A nanobody against a Spiroplasma toprim domain

A tyrosine on one of the target's helices, with a broad ring to pack against and a hydroxyl for hydrogen bonding, was the most distinctive residue of this site. The target was a toprim domain-containing protein from Spiroplasma, possibly just one domain of it, and the binder was a 121-residue nanobody. All structures and effects on binding described here were computed, and none was measured in a laboratory.

Target sequence: MFVCLFCHNDLRDQTKLCVVSNFFDIIKIEATKVFNGVYHVLNGEINVKNGITPDKLTFPALESRMNDKIIKEVIIAVGATFEGEVTAQYLKTFLQSFDIKISRLAQGIPIYWWFFRLLLMR

Starting nanobody: QVQLVESGGGLVQAGGSLRLSCAASGYTDSIVIVGWFRQAPGKEREGVAAMVTGDGSTLYADSVKGRFTISRDKGKNTVYLQMDSLKPEDTATYYCAALVRTGPNSFTVQWGQGTQVTVSS

The predicted pose of the binder on its target:
């Protein structure tokens, strides 16, 4: 699995999924030492002006992963830019049909209150 | 199959207001996201505001938060951009755009032709 070896680690919480735009975002999140779940990489963001539509991203693989009904919580870790916000809102709509908790992590420096909330809740 | 037509642009003094309209026609139930973009001369096109049609969630570029409001008329397939406290730097051609679902895993982007907004000091 290209996402990480951690996704097959018994010590990782397999019920918590963090959705990121790019593989390098995993490195940034792992450096915080706060998140103990697994990842899904979209390989980009929805970008209307450049014609990047959801079918050019890994949404089909995400759907398949959600249909296993192992995931109970999704943390959306995109959305520091306009395109990231569009992607985050589309993700919320995409995930509505699953019986899961959806949380949002604002990317960037700790000045974003959502990122601080996630840290405080651990 | 979805067509978008903008209107409501014009000349306005700084501090003034305008409301842009984007009338959608065709298979409008296929629109997943609709939004406003703008392009000033010599600059790249940038996102301004967007709405997810399913739950009505809205989002805005930082440069327009608190001044611009995206909304829709549920009965008319029309999306609006209310622009308040306009500044000269808001001068641009404004485009409506929609992310349209064309199949189970198939999408396209539709653009309007644009409407000019000019803000004089």
């Amino acid at each position: 699995m290209f996402v990480c070896l951690f996704c097959h680690n018994d010590l990782r919480d397999q019920t918590k999924l963090c959705v990121v735009s790019n593989f390098f975002d995993i490195i940034k999140i792992e450096a915080t030492k706060v998140f103990n779940g697994v990842y899904h990489v979209l390989n980009g963001e929805i970008n209307v002006k450049n014609g990047i539509t959801p079918d050019k991203l890994t949404f089909p693989a995400l759907e398949s992963r959600m249909n296993d009904k192992i995931i109970k919580e999704v943390i959306i870790a995109v959305g520091a830019t306009f395109e990231g916000e569009v992607t985050a809102q589309y993700l919320k709509t995409f995930l509505q049909s699953f019986d899961i908790k959806i949380s949002r992590l604002a990317q960037g420096i700790p000045i974003y209150w959502w990122f601080f909330r996630l840290l405080l809740m651990r | 199959q979805v067509q978008l037509v903008e209107s409501g642009g014009g000349l306005v003094q700084a501090g003034g207001s305008l409301r842009l309209s984007c009338a959608a026609s065709g298979y409008t139930d296929s629109i997943v996201i609709v939004g406003w973009f703008r392009q000033a001369p010599g600059k790249e096109r940038e996102g301004v505001a967007a709405m997810v049609t399913g739950d009505g969630s809205t989002l805005y570029a930082d440069s327009v938060k608190g001044r611009f409001t995206i909304s829709r008329d549920k009965g008319k397939n029309t999306v609006y951009l209310q622009m308040d406290s306009l500044k000269p730097e808001d001068t641009a051609t404004y485009y409506c755009a929609a992310l349209v679902r064309t199949g189970p895993n198939s999408f396209t982007v539709q653009w309007g032709q644009g409407t000019q907004v000019t803000v004089s000091s």

Numbering runs sequentially along each chain rather than by an antibody scheme. The tyrosine, target Y90, lay against binder V32 and I33 in CDR1. In CDR2, V52 and L59 covered a helical face made of target F82, E85, V86 and Q89. In CDR3, L99 and F107 met target T53 and P54, with F107 and N105 against D55. Binder V109 and framework residues F37, E44, R45 and W111 gathered around the target loop carrying V48 and K49.

Every substitution was made in the nanobody, and each mutant was compared with the template, meaning the best design up to that point.

S106R left predicted binding about the same. The serine had only grazed target D55, and the arginine found no steady partner, so a nearby acid was not enough to produce a salt bridge. The starting design remained the template.

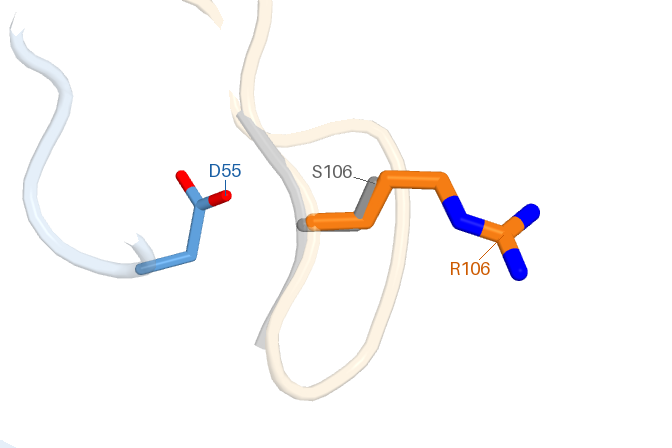
S106R near target D55, with the old side chain gray, the new one orange and target residues blue, as in all the close-ups. Here and below, any dashes link polar atoms that lie close in one sampled model; a bond that most other predictions lack is treated as absent in the text.

V32T+A50W+F107Y caused a large predicted loss. Binder V32 had rested on target Y90, A50 had brushed F82, and F107 had covered T53, P54 and D55. The mutant could not be placed reliably on the target. Added polarity or the bulk of tryptophan might have been responsible, but the effects could not be separated.

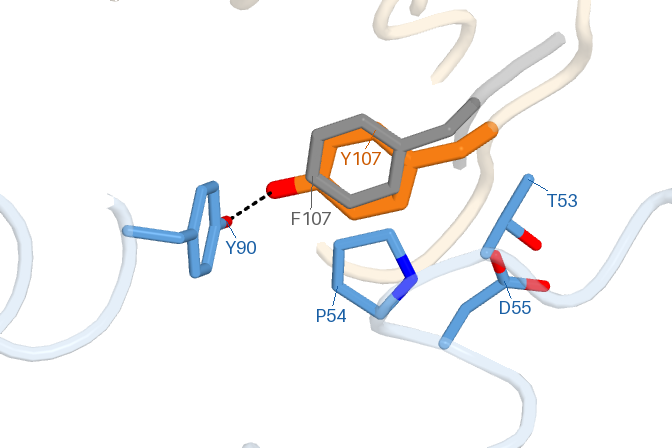
F107Y with target T53, P54, D55 and Y90.

With F107K, the predicted loss was large, and no dependable binding arrangement emerged. Although lysine might seem a match for target D55, the phenylalanine had also covered T53 and P54. A flexible, charged side chain was probably a poor cover for that partly nonpolar surface.

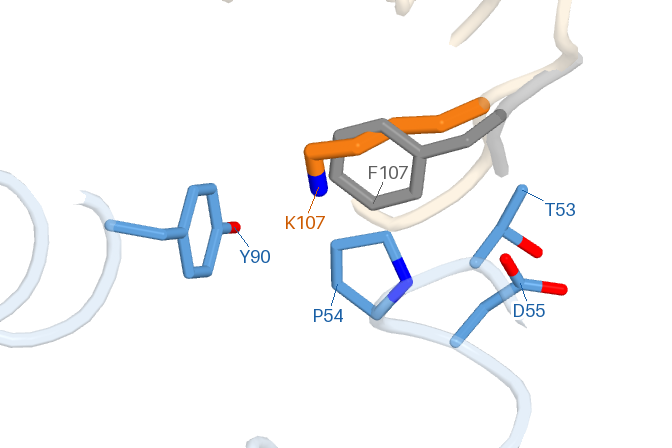
F107K laid onto the earlier design's pose, with target T53, P54, D55 and Y90.

A50L+A97P+S106R produced a large predicted loss. The original residues had made only glancing contact with target F82, V48 and D55, respectively, and the mutant's position was too uncertain to read. Since S106R alone had been neutral, suspicion fell on crowding by leucine or on proline constraining the base of CDR3.

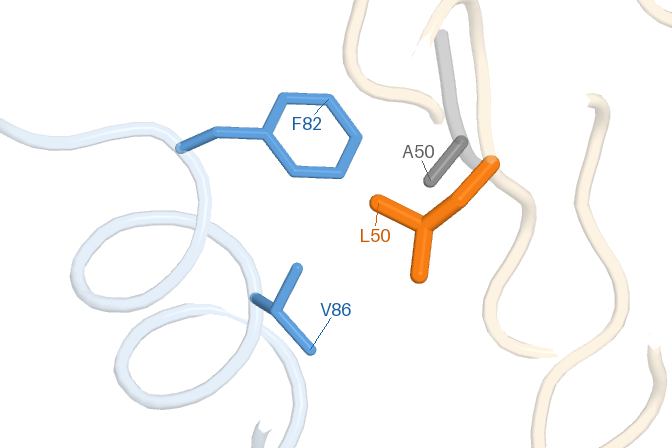
A50L with target F82 and V86.

V52F+G54S+N105R brought a predicted gain. In CDR2, V52 had reached only target Q89, whereas F52 spread across V86, Q89 and Y90, and S54 lightly touched T93. In CDR3, N105 had lain against D55, while R105 packed on P60 and formed a salt bridge with E63. Binder S57 also settled against Q89, and L59 lost contact with F82. Both the wider aromatic packing and the charge pair were plausible contributors. This mutant became the template.

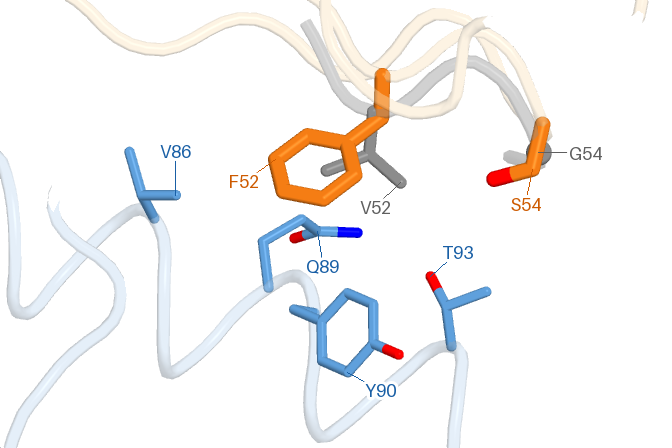
V52F and G54S with target V86, Q89, Y90 and T93.

F107Y, now on its own, led to a large predicted loss. The ring still covered target T53, P54 and D55, and its hydroxyl added a hydrogen bond to Y90, but binder V32 lost its packing on Y90. The longer side chain may have disturbed the fit around that tyrosine, at a cost the hydrogen bond did not repay.

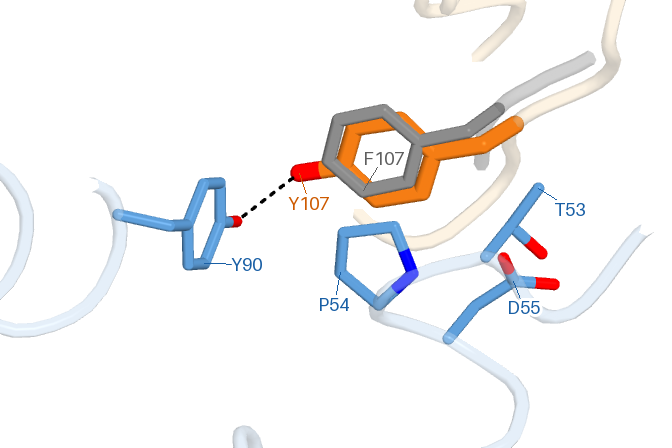
F107Y with target T53, P54, D55 and Y90.

The result of V109Q was a predicted loss. Both side chains packed on target V48, so the contacts alone did not explain it. A likely reason was that an amide gave up favorable interactions with water to sit against a nonpolar valine.

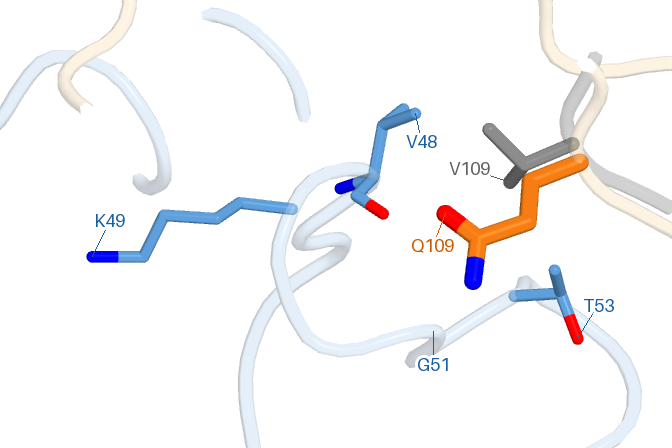
V109Q with target V48, K49, G51 and T53.

L59V yielded a predicted gain. The leucine had been touching target E85 and V86, and the valine added F82, while the salt bridge from binder E44 to target K49 disappeared. The shorter, branched side chain may have seated CDR2 more comfortably on the helix. V59 was carried forward in the new template.

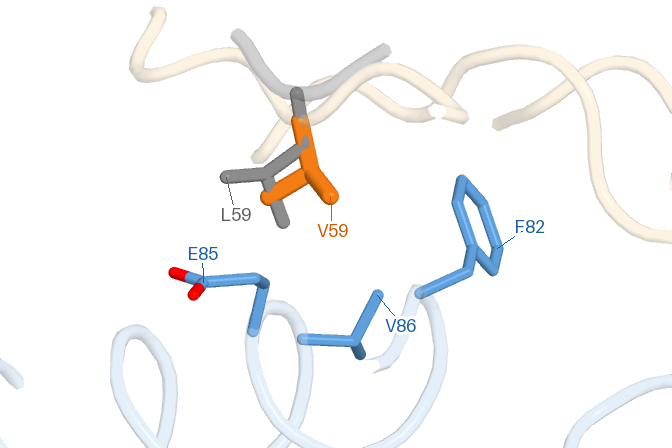
L59V with target F82, E85 and V86.

Repeating S106R on this template made no appreciable difference to predicted binding. Arginine, like serine, merely skimmed target D55, suggesting that this position lay at the margin of the interface. The serine stayed.

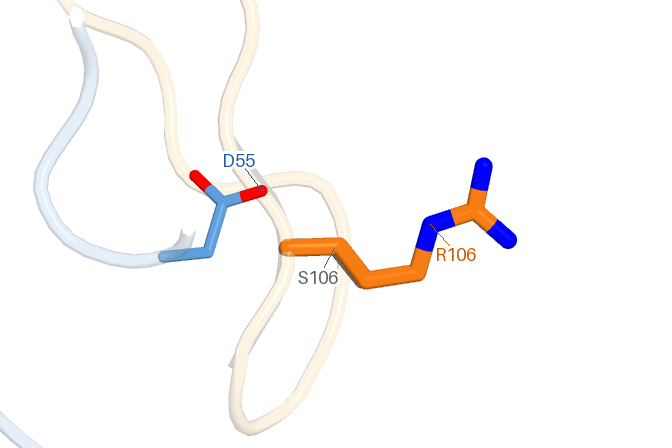
S106R beside target D55.

R105K was neutral in the prediction. The arginine's packing on target P60 and salt bridge with E63 both vanished, leaving lysine in faint contact with D55. Those interactions therefore seemed dispensable, at least while the position stayed positively charged. The template kept R105.

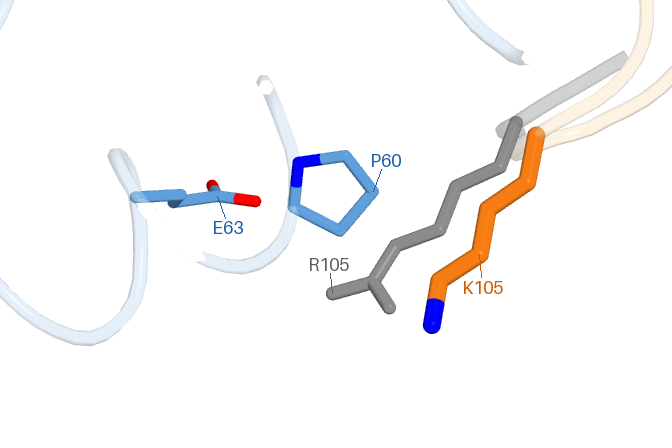
R105K with target P60 and E63.

For S57N+L99F+F107A, the predicted loss was large. Binder S57 had packed on and hydrogen-bonded to target Q89, while L99 and F107 had shared T53 and P54. No trustworthy complex was obtained for the mutant. Removing the ring at 107 was a plausible cause, though the other substitutions could also have contributed.

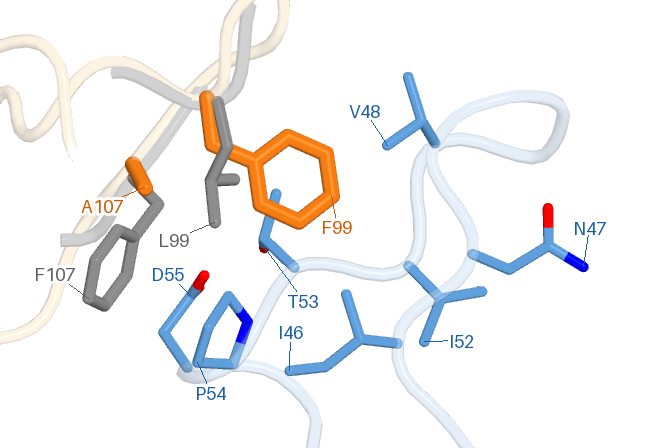
L99F and F107A with the target stretch that includes I46, V48, T53, P54 and D55.

I33F gave a predicted gain. In the template, the isoleucine made only marginal contact with target V86. The phenylalanine packed on I46, V48 and V86, spanning the loop and the helix, although binder F37 lost a contact with K49. The larger ring apparently filled an underused hydrophobic space, and this mutant became the template.

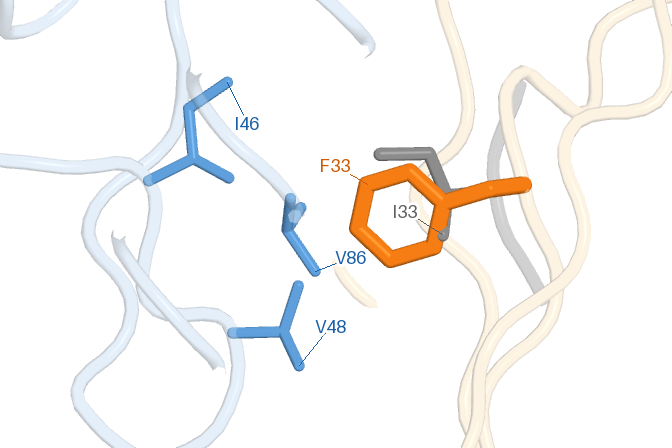
I33F with target I46, V48 and V86.

A large predicted loss followed F107G. Packing on target T53, P54 and D55 gave way to a backbone hydrogen bond with T53, and binder S106 came up against D55. These contacts seemingly could not replace a side chain, and glycine may also have loosened CDR3.

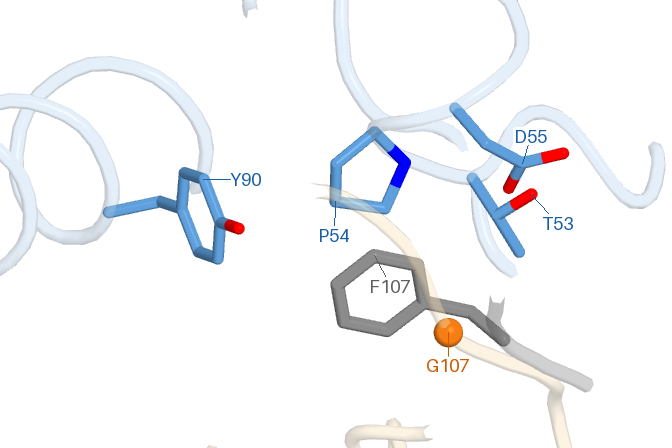
F107G with target T53, P54, D55 and Y90.

F107Q left predicted binding essentially unchanged. Glutamine preserved the packing on target T53 and P54 and made hydrogen bonds with D55, including to its backbone, while binder L99 gained contact with Y90. An aromatic ring was thus not essential. Taken together, the variants suggested a need for an uncharged side chain that covered T53 and P54 without reaching as far as tyrosine. The template retained F107.

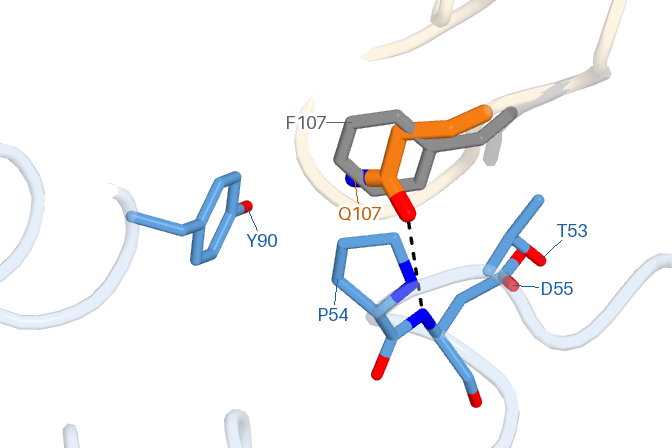
F107Q with target T53, P54, D55 and Y90.

F33I+V59L+R105G resulted in a large predicted loss. Isoleucine gave up the packing on target I46 and V48 and scarcely reached V86, while glycine lost P60 and E63 and only brushed D55. New contacts from binder E44 and R45 to target K49, including the restored salt bridge, did not compensate. Undoing two earlier gains probably mattered, leaving the share of R105G unknown. Leucine here touched F82, E85 and V86 just as valine had, so contact with F82 alone was unlikely to explain valine's earlier advantage.

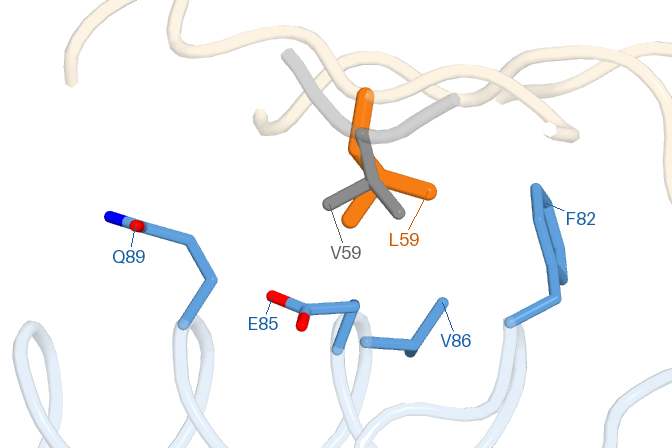
V59L with target F82, E85, V86 and Q89.

L99V registered neither a predicted gain nor a loss. The leucine's packing on target T53 and P54 faded to light contact with those residues and V48. Close packing from this position appeared to be optional, and the template kept L99.

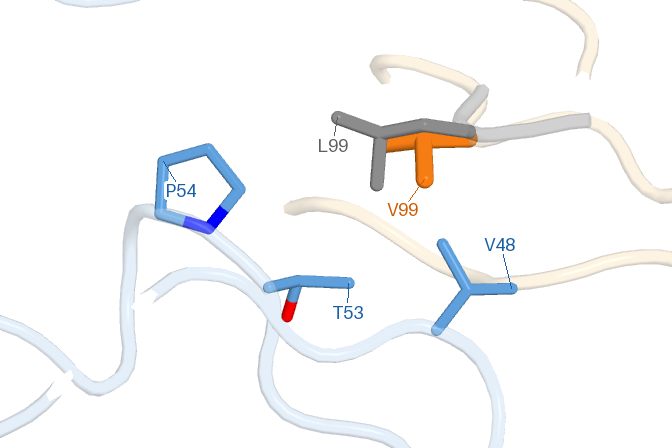
L99V with target V48, T53 and P54.

L99F came out as a predicted loss. The ring kept the contacts with target T53 and P54 and added I46, but binder F33 lost its own packing on I46. The two rings probably competed for space, which would explain why a smaller side chain was tolerated at 99 and a larger one was not.

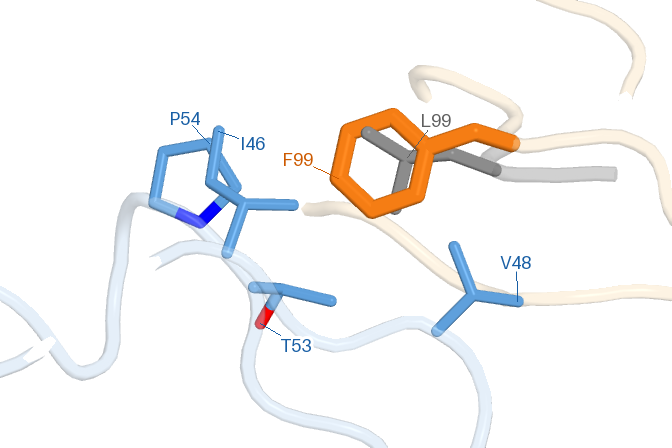
L99F with target I46, V48, T53 and P54.

The best design overall was the template carrying I33F+V52F+G54S+L59V+N105R. It showed a large predicted gain over the starting nanobody, and its interface was modelled with confidence.

Final nanobody: QVQLVESGGGLVQAGGSLRLSCAASGYTDSIVFVGWFRQAPGKEREGVAAMFTSDGSTVYADSVKGRFTISRDKGKNTVYLQMDSLKPEDTATYYCAALVRTGPRSFTVQWGQGTQVTVSS

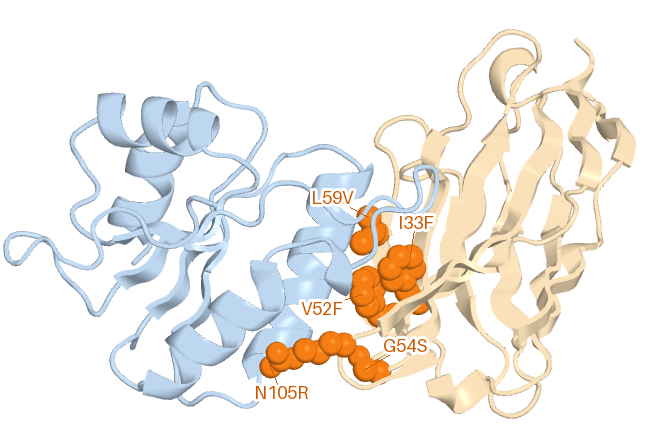
The final complex, with the target pale blue, the binder pale orange and side chains that differ from the start as orange spheres.

The predictions favored well-fitted, largely hydrophobic coverage of the target's loop and helical face. At binder position 33, they preferred phenylalanine, spanning target I46, V48 and V86. At 59, compact valine did better than leucine against F82, E85 and V86. Nonpolar valine suited 109, joining binder F37 and W111 around target V48. Binder F52 covered target V86, Q89 and Y90, supported by V32 on Y90 and S57 on Q89, although its benefit was never isolated from S54 and R105.

Over target T53, P54 and D55, the predictions favored phenylalanine or glutamine at binder position 107, with a modest aliphatic side chain, leucine or valine, beside it at 99. Position 105 accepted arginine or lysine, and 106 serine or arginine. The choices to avoid were tyrosine, lysine or glycine at 107, glutamine at 109, and a ring at 99 alongside F33. Individual salt bridges and hydrogen bonds appeared to count for less than side chains that fitted the surface without displacing their neighbors.